Mutations in a nanobody designed against ferrous iron transport protein A

The target is ferrous iron transport protein A from Ruminococcus.

Target sequence: MPSEKPVRPLHTLAYGETAVITSMYLHGAIRQRLQDLGWITGTAVRCLHTAGGGDPTAYAVRGGVVALRKCDAKMILVQ

Starting nanobody, numbered sequentially along its chain: DVQLVESGGGLVQPGGSLRLSCAASGRTSSIKSMGWFRQAPGKEREFIGAIDWSSGSTYYAVSEKGRFTISRDNSKNTLYLQMNSLRPEDTAVYYCAADSVAVLPSSVRGYAYWGQGTLVTVSS

In silico complex, binder last:
Amino acid sequence: MPSEKPVRPLHTLAYGETAVITSMYLHGAIRQRLQDLGWITGTAVRCLHTAGGGDPTAYAVRGGVVALRKCDAKMILVQ
Amino acid sequence: DVQLVESGGGLVQPGGSLRLSCAASGRTSSIKSMGWFRQAPGKEREFIGAIDWSSGSTYYAVSEKGRFTISRDNSKNTLYLQMNSLRPEDTAVYYCAADSVAVLPSSVRGYAYWGQGTLVTVSS
Repeated sequence: MPSEKPVRPLHTLAYGETAVITSMYLHGAIRQRLQDLGWITGTAVRCLHTAGGGDPTAYAVRGGVVALRKCDAKMILVQ
Repeated sequence: DVQLVESGGGLVQPGGSLRLSCAASGRTSSIKSMGWFRQAPGKEREFIGAIDWSSGSTYYAVSEKGRFTISRDNSKNTLYLQMNSLRPEDTAVYYCAADSVAVLPSSVRGYAYWGQGTLVTVSS
């Protein structure tokens, strides 16, 4: 049976929620930088919290944290 | 092609305050993010916080506990770190970092440009 977990944009994760990166529609230097930091398909990502005002939001991958703006996070798919 | 120079470090008593500055020069139009790190003797560099250069939005490490404030002055290409209620464990070399990508990682690997650091000593 195919997976029952929905694929959804990263920015839809709730505080404390964990998901697995499936694809990334970011391009150029941002994509390269995130991949260098371990943001690759199959890697778990956890939503930590949002800075005041709701943007950017902090995400943890392999113990490193990256704060991403919503416009970038929505281009990363997880399940 | 981006040079960063920190200043403002020195000796301060516990409970005191310091404001650090980091002046950027060279190809400064390429800067999209900047941040502060520190390294205490015998320890690894520790992330303090970072700022998205265009928007001014900040992200802080949880460990700073609200005593530190990052700000910038776009017209002077200068990043600031206001440190209050300083403690002996804040003694470290403080480093400014910058990158050409508009993300705010907590890892040293996320930043291409680094200053030489400025020493802050908190002691009675």

Every structure and every effect on binding described here comes from computational prediction, and none has been measured.

In which direction does the nanobody mutation S107A push predicted binding? Upward, and this first step gives a new working design. Ser107, in the binder's CDR3 loop, only grazes the target's Leu37, and alanine does the same. Dropping the hydroxyl may suit that nonpolar neighbour. A salt bridge also appears elsewhere, between the binder's Asp52 and the target's Arg69, so the cause of the gain need not be local.

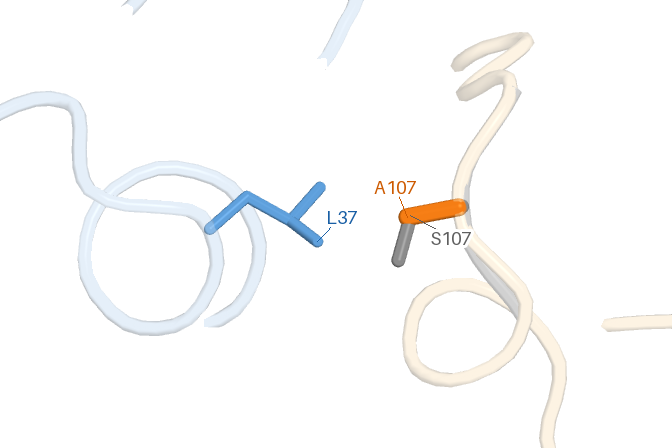
S107A beside the target's Leu37, with the old side chain in gray, the new one in orange and target residues in blue. Each close-up shows one of several predicted models, with close polar atoms joined by dashes; only those that persist from model to model count as bonds in the text.

Should R109L be considered a gain-of-binding variant? No, it is predicted to lose a great deal of binding, and arginine stays. In the working design, Arg109 of CDR3 rests against the target's Leu37. Leucine might seem a natural partner for another leucine, but the variant cannot be placed reliably on the target. Perhaps this position needs a polar group as well as a surface for packing.

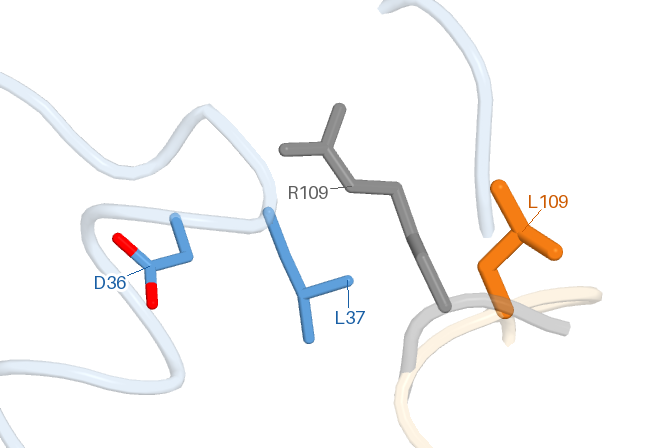
R109L overlaid on the earlier design's pose, near the target's Asp36 and Leu37.

In the computational model, does A102P tighten or loosen the complex? It loosens it greatly and is set aside. Ala102 of CDR3 makes only glancing contact with the target's Ile30 and Asp72, and the proline variant has no dependable bound structure. Proline restricts the backbone and removes its amide hydrogen, which could distort a loop that makes close contacts on either side of this residue.

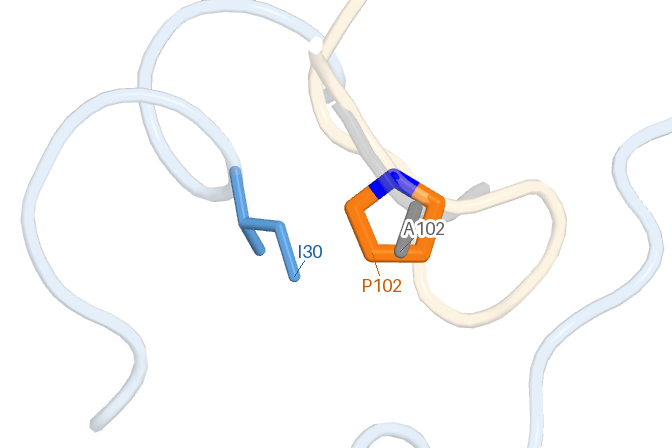
A102P superimposed on the earlier design's pose, with the target's Ile30.

Is the V101Y version expected to be a better binder than the working design? No, a far poorer one, so valine is kept. Val101 of CDR3 nestles against Ala29, Ile30 and Arg33 on a target helix. With tyrosine, the prediction settles on no clear arrangement. A likely explanation is that a spot fitted to a small branched side chain has no room for an aromatic ring.

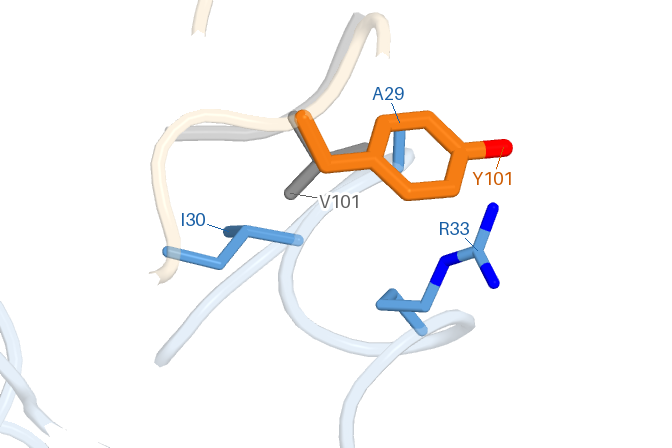
V101Y with the target's Ala29, Ile30 and Arg33.

Is the D52R variant predicted to be a stronger or weaker binder than the working design? Weaker, and it is not carried forward. Asp52, in CDR2, forms a salt bridge with the target's Arg69. The new arginine still lies against Arg69, but brings like charges together, which probably accounts for the loss. The backbone hydrogen bond to the target's Ala67 also shifts from the binder's Leu104 to its neighbour Val103.

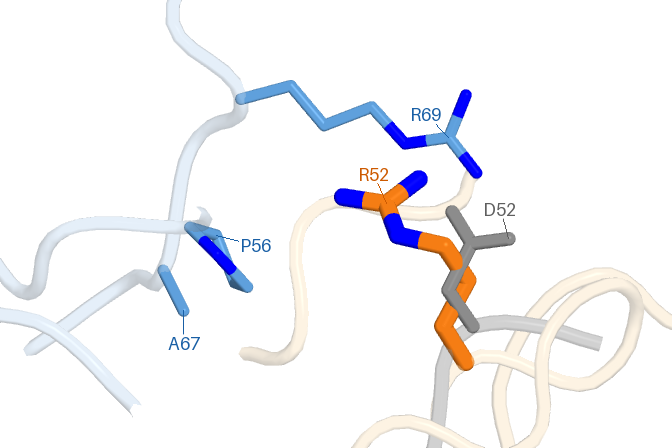
D52R with the target's Pro56, Ala67 and Arg69.

Which way does G110Y move computed binding? Downward, so the working design is unchanged. Gly110 of CDR3 hydrogen-bonds through its backbone to the target's Arg33. The tyrosine variant's position on the target is too uncertain to show what becomes of that bond. Glycine may be allowing a close approach or a backbone turn that a larger residue hinders.

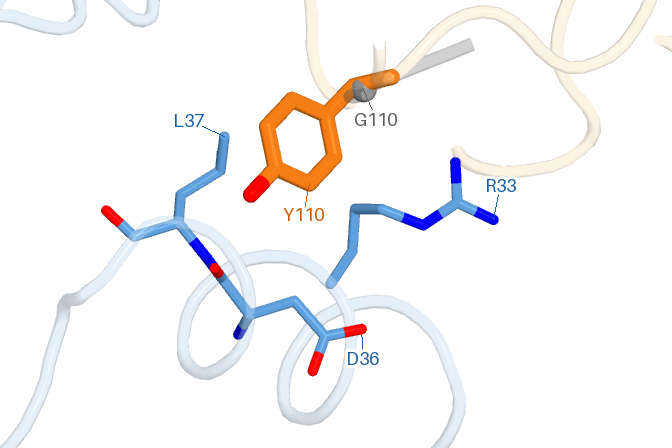
G110Y with the target's Arg33, Asp36 and Leu37.

Does G110T count as a gain-of-binding mutation? No, predicted binding falls steeply, and glycine remains. This step replaces the same binder residue whose backbone bonds to the target's Arg33, and again no trustworthy complex emerges. Threonine is smaller than tyrosine yet costs more, so bulk alone is an unlikely explanation. Its branching next to the backbone may be especially awkward for the shape of the loop.

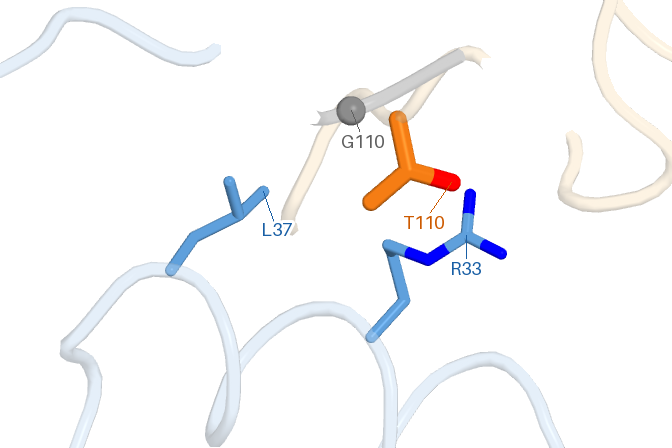
G110T laid over the earlier design's pose, near the target's Arg33 and Leu37.

Does L104I tighten or loosen the modelled complex? It loosens it, and leucine is retained. Leu104 of CDR3 lies against Ala67 on a target strand, and their backbones share a hydrogen bond. Isoleucine is just as large and similarly nonpolar, yet the variant finds no convincing placement. Moving the branch closer to the backbone may disturb the fit along the strand.

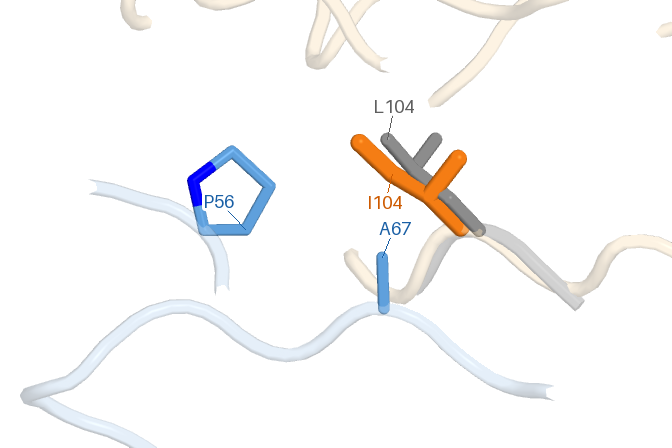
L104I with the target's Pro56 and Ala67.

Would the L104H version bind better than the working design? No, it is predicted to bind much more poorly and is dropped. Leucine's packing and backbone bond with the target's Ala67 cannot be compared with new contacts, because the histidine variant's binding mode is unresolved. A flat, polar ring is plausibly a poor substitute for an aliphatic side chain here.

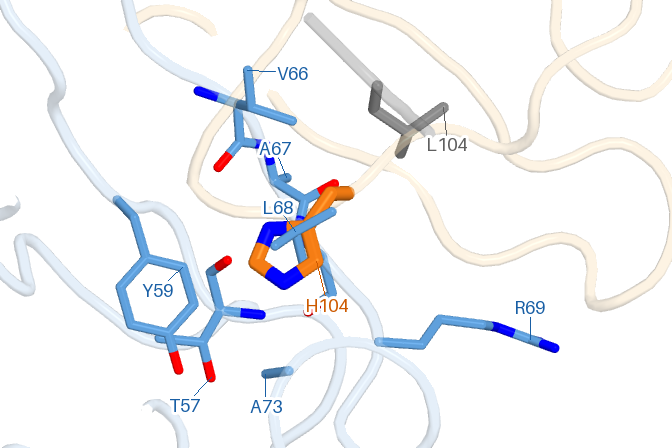
L104H overlaid on the earlier design's pose, among target residues including Val66, Ala67, Leu68 and Arg69.

Is P105A expected to make a stronger or weaker binder? Stronger, and it joins S107A in the working design. Pro105 of CDR3 sits against the target's Leu37, whereas alanine only brushes Leu37, Val65 and Val66. Meanwhile, the binder's Val103 gains packing against the target's Leu34 and Val66. Removing the rigid ring may let the loop settle so that a nearby side chain fits better.

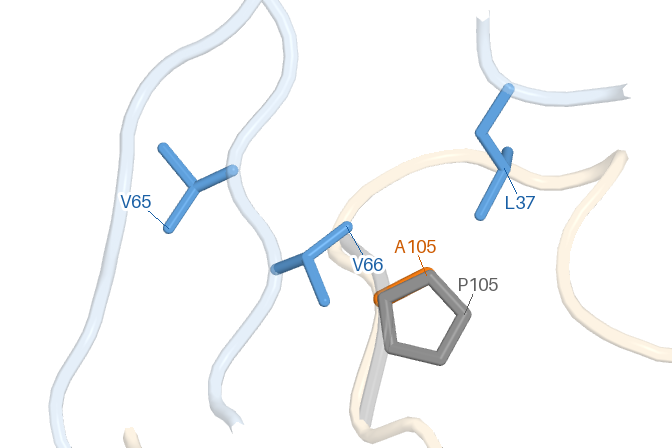
P105A with the target's Leu37, Val65 and Val66.

In which direction does S106G push predicted binding? Sharply downward, so serine stays. Ser106 of CDR3 lies against the target's Val65, pairs with it backbone to backbone, and hydrogen-bonds to its backbone through the side-chain hydroxyl. Glycine preserves only the backbone pairing. The missing hydroxyl and added flexibility probably outweigh a new contact between the binder's Tyr59 and the target's His49.

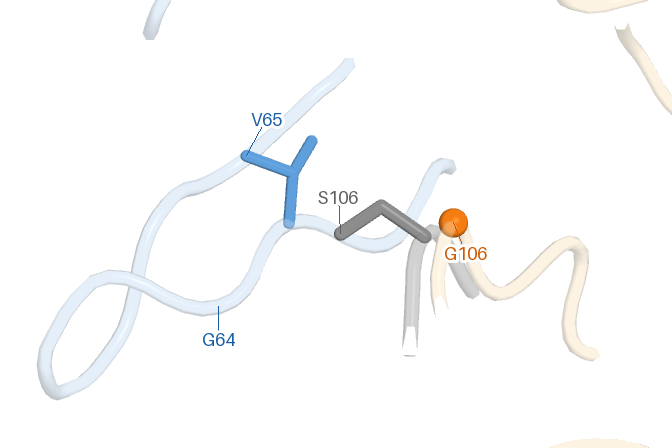
S106G with the target's Gly64 and Val65.

Should L104V be classed as a gain-of-binding variant? No, its computed loss of binding is large, and it is left behind. Like leucine, valine touches the target's Ala67 and keeps the backbone hydrogen bond to it. Elsewhere, the binder's Val101 loses its packing against the target's Arg33. The shorter, beta-branched side chain may shift the loop, though the contacts do not fully explain so large a drop.

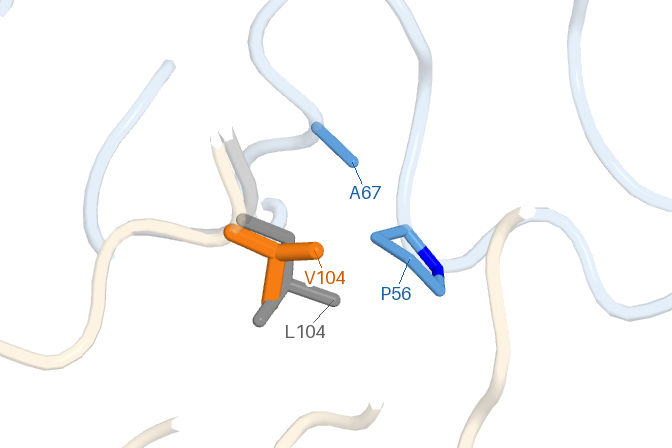
L104V with the target's Pro56 and Ala67.

In the model, does A102E make the complex tighter or looser? Looser, so alanine is kept. In the current working design, Ala102 lightly touches the target's Arg69 and Asp72. Glutamate gains packing against the target's Ile30, but places its negative charge near that of Asp72. Repulsion between the acids probably costs more than the packing returns.

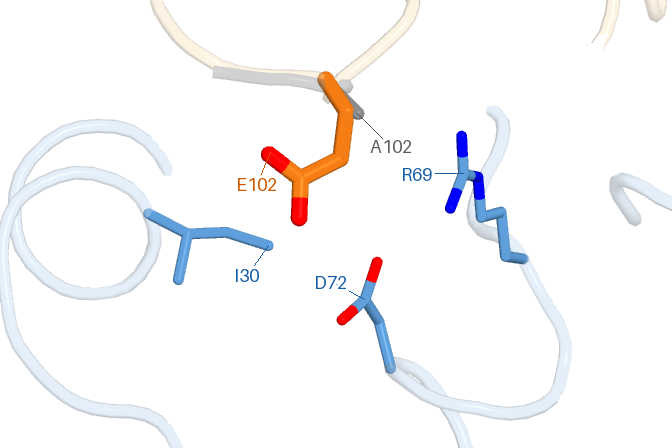
A102E with the target's Ile30, Arg69 and Asp72.

Is the L104S version predicted to outperform the working design as a binder? No, it does far worse and is discarded. Leucine provides packing and a backbone bond at the target's Ala67, while the serine variant yields no reliable picture of the complex. Serine could in principle make the same backbone bond, which suggests that leucine's nonpolar bulk helps hold this segment in place.

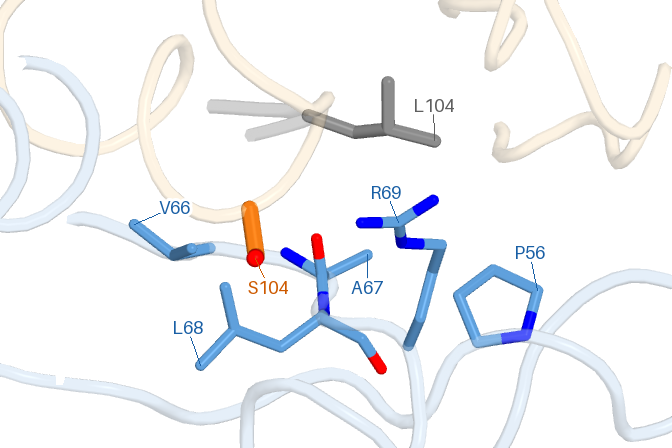
L104S superimposed on the earlier design's pose, with the target's Pro56 and Val66 through Arg69.

Is the L104M variant a stronger or weaker binder in the prediction? Weaker, and the working design keeps leucine. Methionine preserves both the backbone hydrogen bond and the packing at the target's Ala67, and it also reaches the target's Pro56. These contacts do not explain the loss. One possibility is that the more flexible chain pays a greater price for being held still.

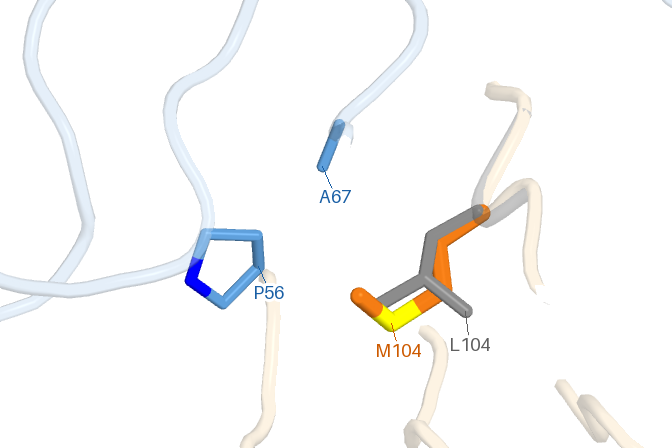
L104M with the target's Pro56 and Ala67.

Which way does S106R shift modelled binding? Downward, so it is not adopted. Arginine keeps the backbone pairing and packing with the target's Val65, but loses the hydrogen bond made by serine's hydroxyl. The binder's Arg109 regains contact with the target's Leu37 without making up the difference. Glycine and arginine both give up the same side-chain bond, which points to the hydroxyl as the useful feature.

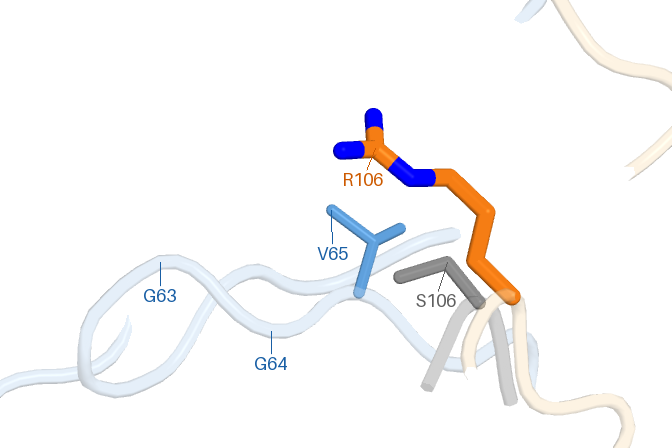
S106R with the target's Gly63, Gly64 and Val65.

Should D52F be considered a gain-of-binding variant? Yes, the predicted gain is large, and it enters the working design alongside P105A and S107A. The salt bridge from Asp52 to the target's Arg69 is gone, and phenylalanine instead packs against the target's Pro56, Leu68 and Arg69. Covering this partly nonpolar patch appears to be worth more than the charge pair, perhaps because charged groups must shed water to meet.

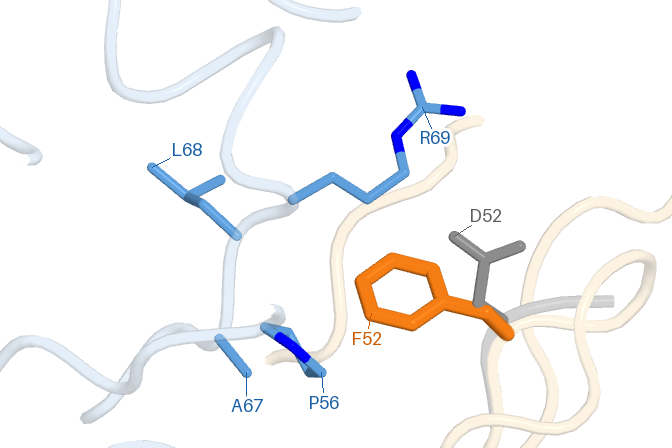
D52F with the target's Pro56, Ala67, Leu68 and Arg69.

Does R109H tighten or loosen the computed complex? Neither, as it fares about the same, and arginine stays. At this step Arg109 hydrogen-bonds to the backbone of the target's Asp36, and histidine trades that bond for packing against the target's Leu37. This fits a preference for side chains with polar groups, although leucine was tried in an earlier working design, so the comparison is imperfect.

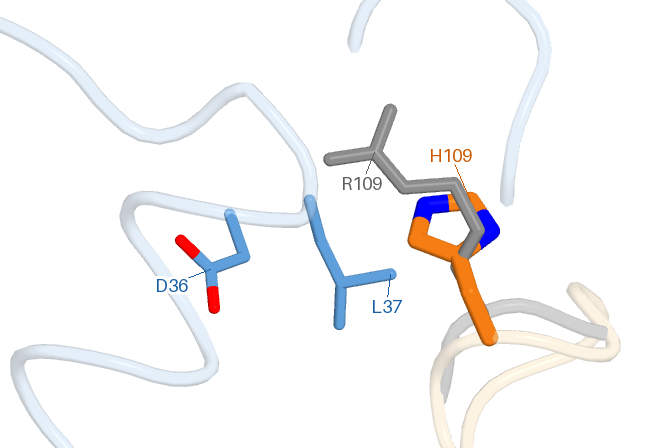
R109H with the target's Asp36 and Leu37.

Is the F52I version expected to bind better than the working design? No, they are on par, and phenylalanine is retained. Isoleucine keeps the contacts with the target's Pro56 and Arg69 but not with Leu68. Elsewhere, the binder's Ala105 gains packing against the target's Leu37, while the binder's Val103 loses it against the target's Val66. Position 52 seems to reward nonpolar bulk without requiring an aromatic ring.

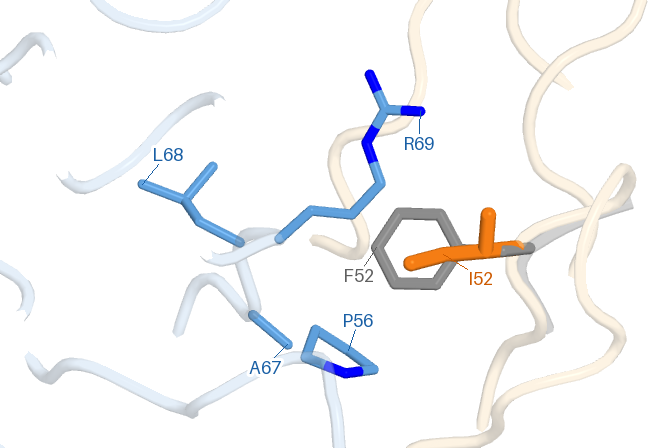
F52I with the target's Pro56, Ala67, Leu68 and Arg69.

The best design of the series carries D52F, P105A and S107A. It is predicted to bind far better than the starting nanobody, and its interface is modelled with confidence.

Final sequence: DVQLVESGGGLVQPGGSLRLSCAASGRTSSIKSMGWFRQAPGKEREFIGAIFWSSGSTYYAVSEKGRFTISRDNSKNTLYLQMNSLRPEDTAVYYCAADSVAVLASAVRGYAYWGQGTLVTVSS

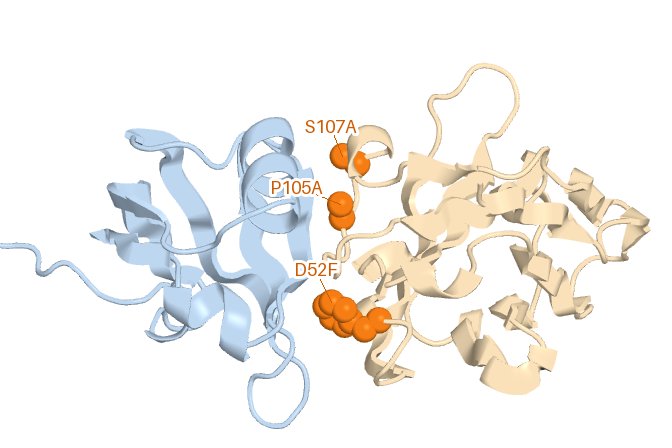
The whole final complex, with the target in pale blue, the binder in pale orange and the side chains that differ from the start as orange spheres.

For this target, the predictions favor a CDR3 that pairs with the strand holding Val65 and Ala67 while also covering the neighbouring helix. The binder's Leu104 and Ser106 make the strand pairing. Leucine is preferred over every replacement tried at 104, even close relatives, and serine at 106 offers a hydroxyl to the target's backbone. Compact nonpolar side chains supply the nearby packing, with the binder's Val101 against the target's Ala29, Ile30 and Arg33, and its Val103 against the target's Ile30, Leu34, Val66 and Leu68. The target's Arg33 also takes a salt bridge from the binder's Asp99 and a hydrogen bond from the backbone of its Gly110. Alanine is favored at binder positions 105 and 107, and either arginine or histidine serves at 109.

In CDR2, the predictions favor a sizeable nonpolar residue at 52, phenylalanine or isoleucine, against the target's Pro56 and Arg69. The binder's Ser57 also meets Pro56, and its Tyr59 covers the target's Ala58, Val65 and Ala67. Like Asp99 and Val103, these binder residues are never varied, so their importance is inferred from contacts alone.

The predictions argue against a positive charge at binder position 52, beside the target's Arg69, and a negative one at 102, beside the target's Asp72. In the rest of the binder's CDR3 choices, they disfavor a large ring at 101, proline at 102, replacing Leu104, losing the hydroxyl at 106, leucine at 109 and a larger residue in place of Gly110.